# Shaping a minibinder for a YbhB/YbcL family protein

The starting design is a 63-residue minibinder that rests two helices against a loop-rich patch of its target, a YbhB/YbcL family Raf kinase inhibitor-like protein.

Target: MKIKSAFEHKGQIPSEYTCDGQDKIPALEISEVPAEAKSLALIMDDPDAPMRTWDHWIQWNIPPNTKKIDKDIGTPGKNSWGRTGYGGPCPPSGTHRYYFKLYALDTMLDLPAGSDKKALESAMKGHILKEAVLMGKYQRTS

Starting design: NIYALASPEERRMLRLFEREMEEDRQMFKEAGGDKELKKEIMADYNFFLFHYERLIRKIKRQQ

A model of the two together, with the target as the first chain:
């Protein structure tokens, strides 16, 4: 299973997808999903935030035949700002790593919209067929 | 009064940032002579302060 975007793995995230630009959603191109997959789940997070990992974008029950994720296609989860939807990179200082983690699952999840990453990870336990990761870096220019 | 201008979602975010900054102030007082812990607490405080100030500027620009 593979995940690609407008930036290379370990590359720079363009500012248009960040708080220094328009905070646009970077389209994620998906390929090689296991044939057994019943759903996909997406977690975008930043482990370089102080004292905790900061969650930026969460969704699940994405159709397994999805080729491009450019919005909330699945059930939206609550990010670390306490809202659903995409929140782009906005590190106060330094270069942060942003992980786009894609999971192919053997089931649909019975998890209410607005559930957080902890709830999603608990619900996925024992159901993960495959995982793919794309990492991008960002440092604010001002 | 920034709260009068804020949407319900923006009010929740303001309260989140204010709560996290207050918790960091308390942790800083309690850290004593632990310099590495104080450095981490200051970084966390500045993280929330940065987002807090950006949100306030956004709310004001929408007026």

Helix 1 lies over the target's Trp81 and forms salt bridges with Arg52 and Arg83. Helix 2 runs from the target's Pro50 and Met51, past Trp54, to Cys90 and Pro92. Every structure here is a computed model, and every binding outcome is a prediction drawn from such models.

Each round makes substitutions in the working design, the best binder so far.

## Round 1: F17W+F50E

The binder's Phe17 rests on the target's Trp81, and Phe50 on its Cys90, Pro92 and Arg140. Would F17W+F50E be a gain or a loss for binding?

A predicted loss, with no reliable placement of the binder. Tryptophan may crowd its site, or glutamate may suit the largely nonpolar patch poorly.

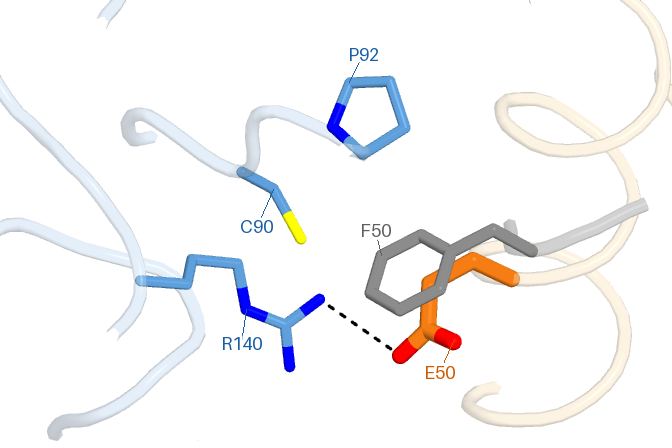
F50E beside the target's Cys90, Pro92 and Arg140, with the old side chain gray, the new one orange and target residues blue. The close-ups each come from a single predicted structure, whose polar contacts are dashed; some don't hold up in repeat predictions, and the text doesn't count them.

## Round 2: F47K

The binder's Phe47 nestles among the target's Pro50, Trp54 and Pro92. Does binding get worse or better with F47K?

Worse, the prediction says, and the pose becomes uncertain. A flexible, charged lysine probably cannot replace a flat ring among these nonpolar rings.

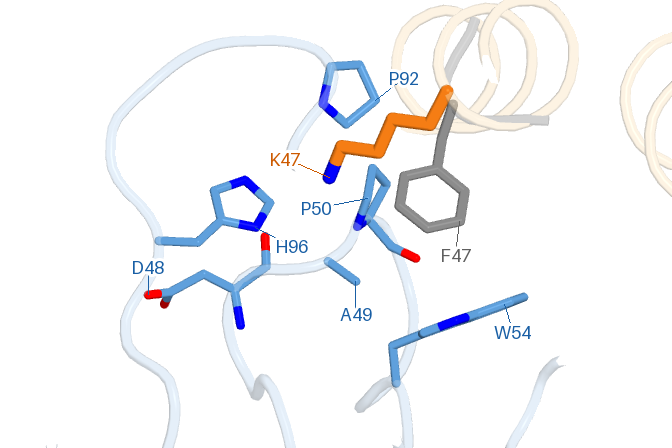
F47K, overlaid on the working design's pose, near the target's Pro50, Trp54 and Pro92.

## Round 3: E9K+F50L

The binder's Glu9 forms a salt bridge with the target's Arg83, while Phe50 covers Cys90 and Pro92. Would E9K+F50L hurt the binder's grip?

Yes, it is expected to weaken binding. No dependable pose emerges. Charge repulsion from lysine or poorer coverage by leucine could be responsible.

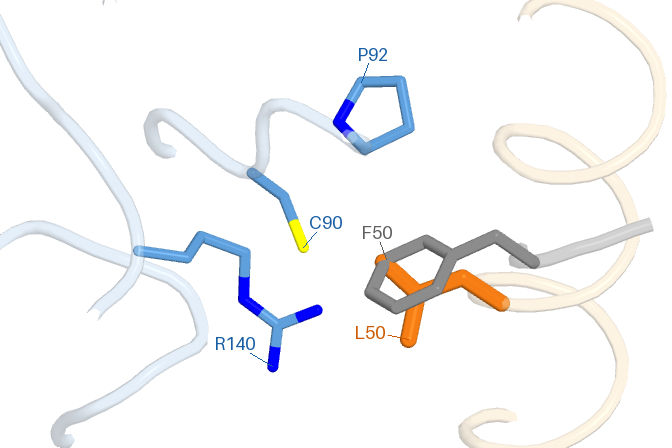
F50L beside the target's Cys90, Pro92 and Arg140.

## Round 4: M13E+E20Q

The binder's Met13 touches the target's Trp81, and Glu20 pairs with its Arg52. Is M13E+E20Q a gain or a loss?

A predicted gain, so this becomes the working design. Glu13 forms a salt bridge with the target's Arg83, and Gln20 hydrogen-bonds to Arg52. The binder's Arg12 also reaches the target's Gly82 backbone, and Glu40 meets Met51. The new charge pair may help, but neither substitution is tested alone.

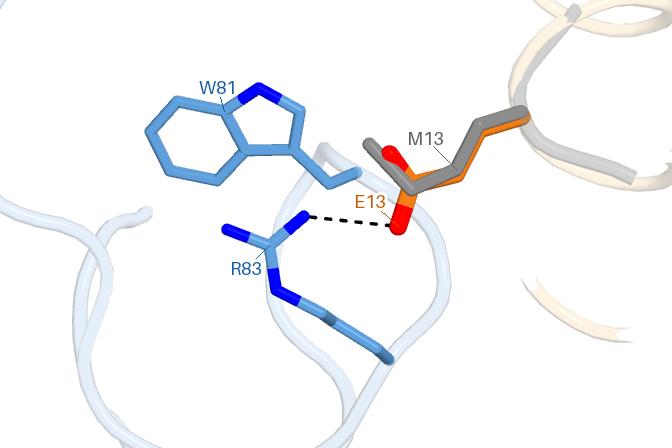
M13E with the target's Trp81 and Arg83.

## Round 5: A43L+F50Y

The binder's Ala43 sits against the target's Pro50, and Phe50 against Cys90, Pro92 and Arg140. Will binding be worse or better with A43L+F50Y?

Much worse, by prediction, with no trustworthy pose. Both substitutions add bulk where the fit may already be close.

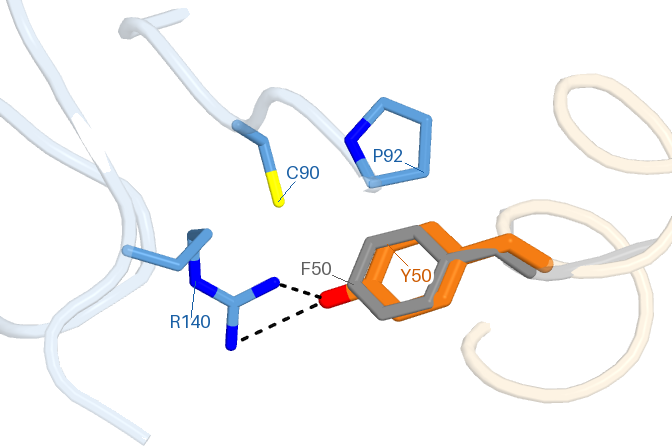
F50Y beside the target's Cys90, Pro92 and Arg140.

## Round 6: R12E

The binder's Arg12 hydrogen-bonds to the backbone of the target's Gly82. Would R12E loosen the grip?

No, predicted binding holds about steady, and the working design stays. Glu12 makes no lasting target contact, which suggests that the bond contributes little.

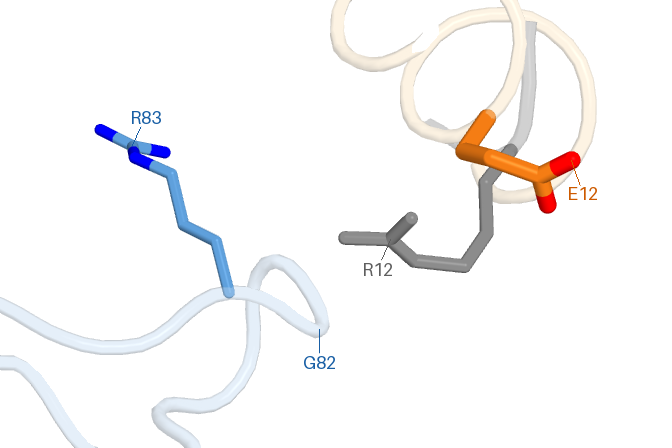
R12E near the target's Gly82 and Arg83.

## Round 7: E40N+R54Q

The binder's Glu40 touches the target's Met51. Its Arg54 lies against the target's Cys19 and Cys90, hydrogen-bonding to the Cys19 backbone. Would E40N+R54Q bring a gain or a loss?

A computed loss. Asn40 still touches Met51, but Gln54 only grazes Cys90, and the binder's Arg12 loses its bond. Glutamine may be too short to do arginine's job.

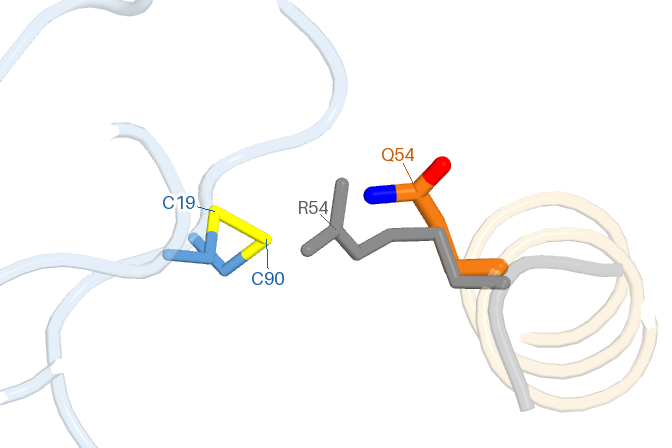
R54Q with the target's Cys19 and Cys90.

## Round 8: F50H

The binder's Phe50 presses on the target's Cys90, Pro92 and Arg140. Is binding worse or better with F50H?

Far worse, according to the model. Yet His50 keeps those neighbors and adds hydrogen bonds to Arg140 and the Cys90 backbone, while the binder's Arg12 lets go. The contacts do not explain so large a drop. Perhaps burying a polar ring costs more than its bonds repay.

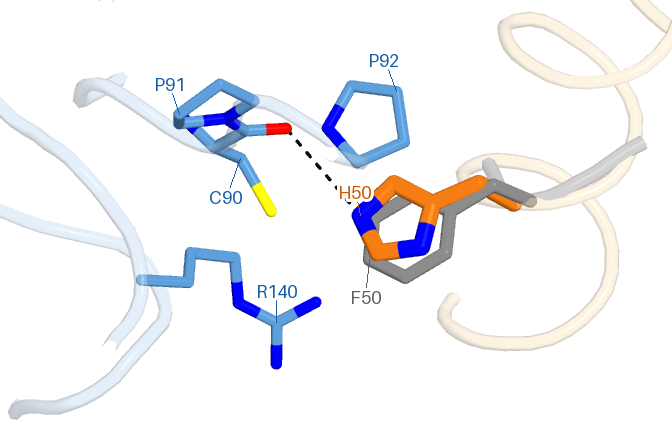
F50H among the target's Cys90, Pro91, Pro92 and Arg140.

## Round 9: E40K+H51V

The binder's Glu40 leans on the target's Met51, and His51 on its Cys90. Does E40K+H51V hurt the grip?

Yes, predicted binding falls sharply, and no convincing pose remains. Valine may leave a gap, or the charge reversal may be unwelcome near the target's Arg52.

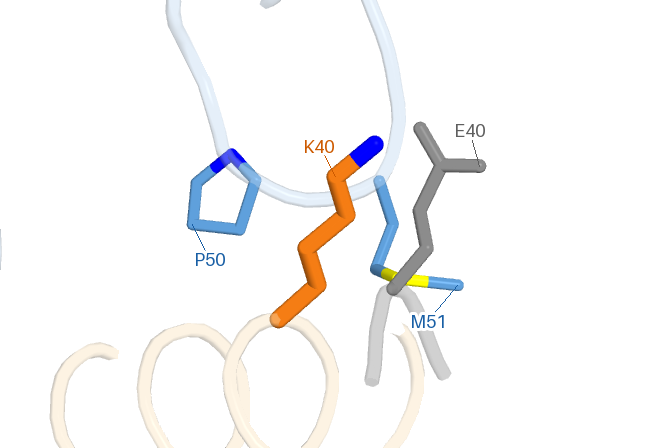
E40K near the target's Pro50 and Met51.

## Round 10: L16G+F47Y

The binder's Leu16 touches the target's Trp81, and Phe47 fits among Ala49, Pro50, Trp54 and Pro92. Is L16G+F47Y a gain or a loss?

A predicted loss. Tyr47 keeps the same neighbors, while Gly16 loses touch with the target. Glycine removes packing and tends to destabilize helices, though tyrosine's hydroxyl could also be costly.

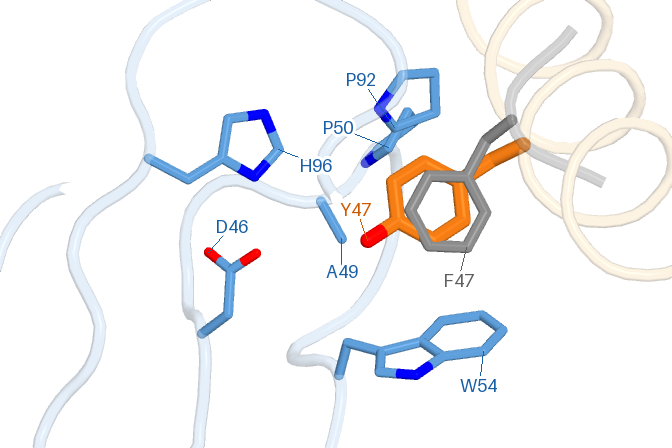
F47Y among the target's Ala49, Pro50, Trp54 and Pro92.

## Round 11: A43I

The binder's small Ala43 meets the target's Pro50. Does A43I make binding worse or better?

Worse, in the model. Ile43 still touches Pro50, but the binder's Glu40 loses the target's Met51, and Arg12 loses Gly82. The branched side chain may nudge the helix away.

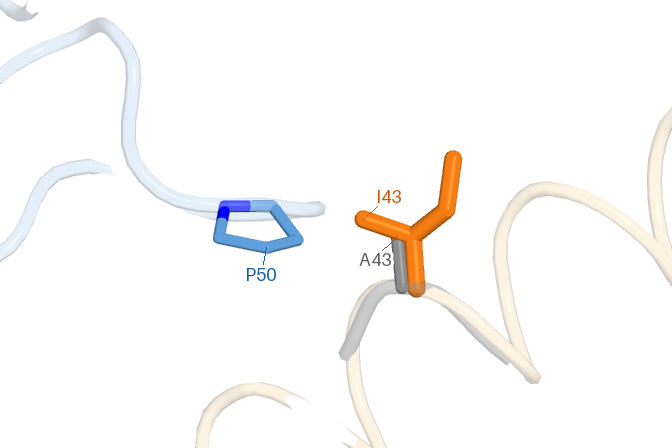
A43I against the target's Pro50.

## Round 12: E13M+R54M

The binder's Glu13 pairs with the target's Arg83, and Arg54 engages Cys19 and Cys90. Would E13M+R54M weaken the grip?

Yes, weaker binding is expected. Met13 lies on the target's Trp81 and Arg83, Met54 touches only Cys90, and the binder's Arg12 bond disappears. Losing the salt bridge, the Cys19 hydrogen bond or both may explain it.

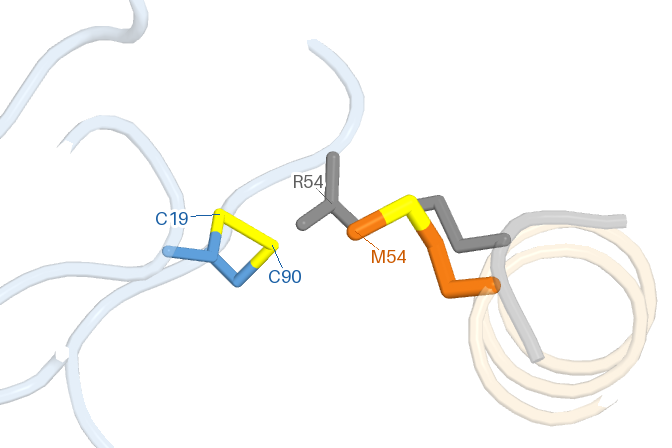
R54M with the target's Cys19 and Cys90.

## Round 13: E9A+F50Y

The binder's Glu9 now simply rests against the target's Arg83, while Phe50 covers Cys90 and Pro92. Would E9A+F50Y be a gain or a loss?

A large predicted loss, without a reliable pose. Tyr50 is shared with round 5, which casts suspicion on its hydroxyl without isolating it.

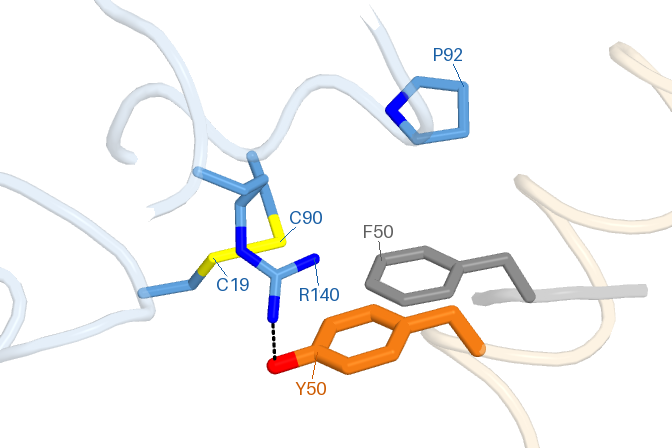
F50Y near the target's Cys19, Cys90, Pro92 and Arg140.

## Round 14: E9N+D44F

The binder's Glu9 touches the target's Arg83. Its Asp44 contacts the target's Pro50 and Met51 and forms a salt bridge with Arg52. Is binding worse or better with E9N+D44F?

Much worse, the model predicts, and it cannot settle on a pose. Phenylalanine may be too large for this loop, though Asn9 could contribute.

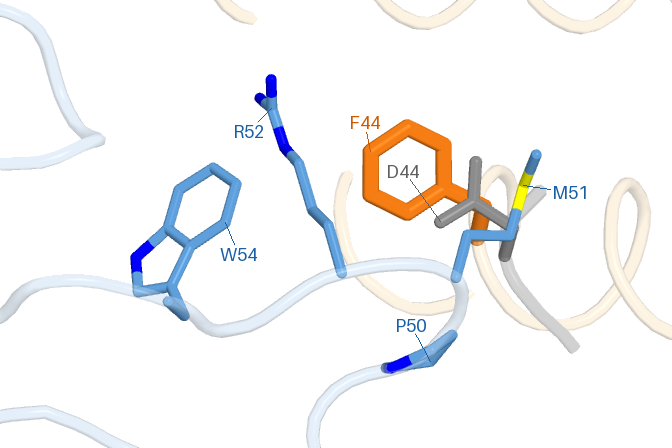
D44F near the target's Pro50, Met51, Arg52 and Trp54.

## Round 15: R12K

The binder's Arg12 donates a hydrogen bond to the target's Gly82 backbone. Would R12K hurt the grip?

No, binding should stay about level by prediction, and the working design is unchanged. Lys12 finds no stable partner. Since either charge is tolerated, this position seems peripheral.

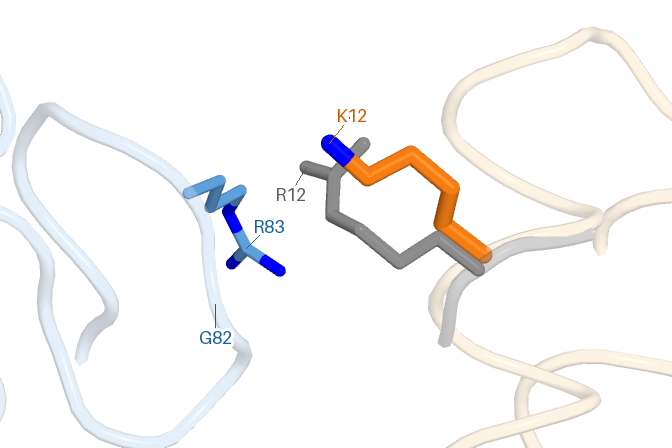
R12K near the target's Gly82 and Arg83.

## Round 16: D44S

The binder's Asp44 touches the target's Pro50 and Met51 and pairs with Arg52. Is D44S a gain or a loss?

A computed gain, and it joins the working design. Ser44 touches Met51 and hydrogen-bonds to Arg52, while the binder's Arg12 bond drops out. A small, neutral side chain may be easier to bury against this loop than a charged one.

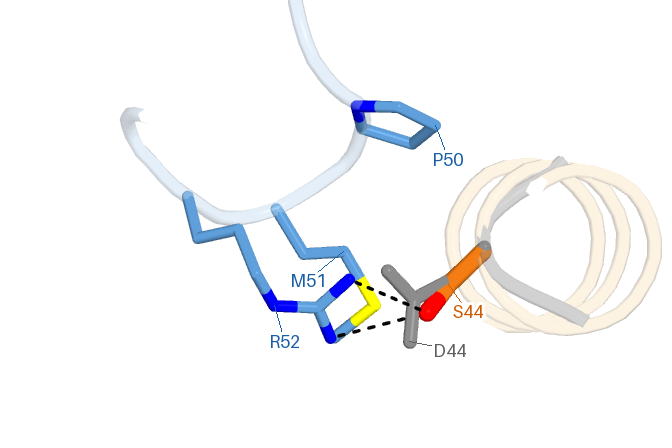
D44S with the target's Pro50, Met51 and Arg52.

## Round 17: R12N+F48H

The binder's Arg12 now has no steady target contact, and Phe48 lies against the target's Arg52 and Trp54. Does binding get worse or better with R12N+F48H?

Better, by prediction, and both substitutions are carried forward. Asn12 stays unengaged, while His48 keeps touching Trp54 and hydrogen-bonds to Arg52, which Ser44 releases. The binder's Phe17 gains the target's Trp54, and His51 regains Trp81. Histidine plausibly helps by combining a ring with a polar edge, though it is never tested alone.

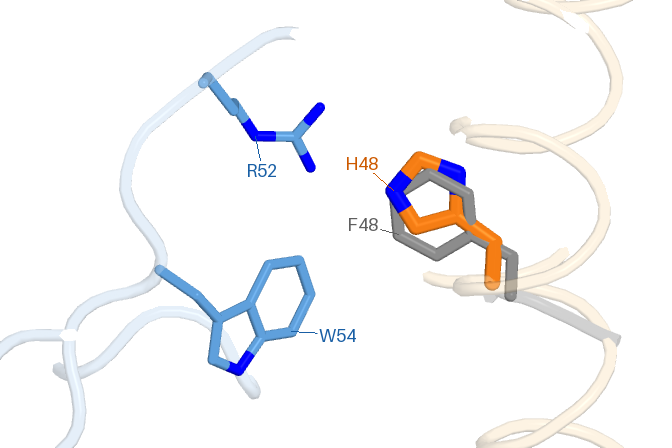
F48H with the target's Arg52 and Trp54.

## Round 18: F17K+F50M

The binder's Phe17 spans the target's Trp54 and Trp81, and Phe50 meets Cys90, Pro92 and Arg140. Would F17K+F50M hurt the grip?

Yes, predicted binding weakens greatly, with no credible pose. Both substitutions swap a flat ring for a flexible chain that probably packs less well.

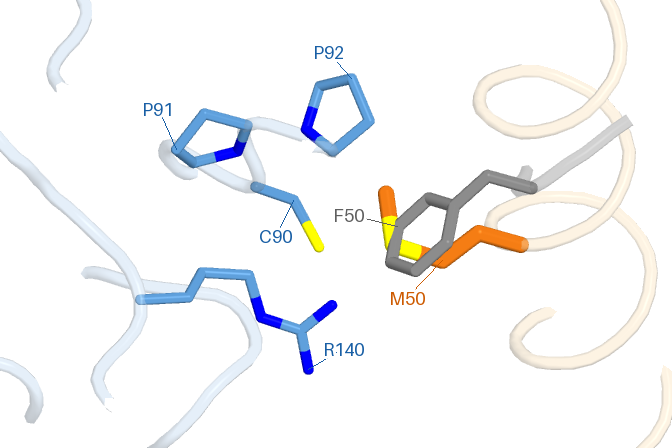
F50M among the target's Cys90, Pro91, Pro92 and Arg140.

## What this target wants

The best design comes from round 17 and carries R12N+M13E+E20Q+D44S+F48H. Its interface is modeled with confidence, and it is predicted to bind far better than the start.

Final design: NIYALASPEERNELRLFERQMEEDRQMFKEAGGDKELKKEIMASYNFHLFHYERLIRKIKRQQ

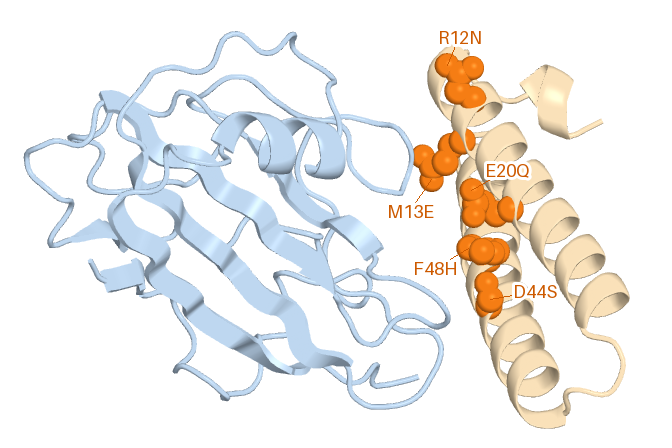
The final complex, with the target pale blue, the binder pale orange and side chains that differ from the start as orange spheres.

The predictions favor a nonpolar, aromatic core on the binder: Phe47 among the target's Pro50, Trp54 and Pro92, and Phe50 over Cys90 and Pro92. They also favor keeping the binder's Leu16, Phe17 and His51 around the target's Trp81, although those residues are changed only in pairs with others.

Beside the target's Pro50 and Met51, the models prefer small binder residues, Ala43 and Ser44. Polar binder groups fare well where they have suitable partners: Glu13 with the target's Arg83, His48 with Arg52, and Arg54 with the Cys19 backbone, each on evidence from paired substitutions. Binder position 12 appears permissive.

The predictions argue against lysine at binder position 47, bulk at 43 and probably 44, and replacing Phe50, even with a residue that adds hydrogen bonds.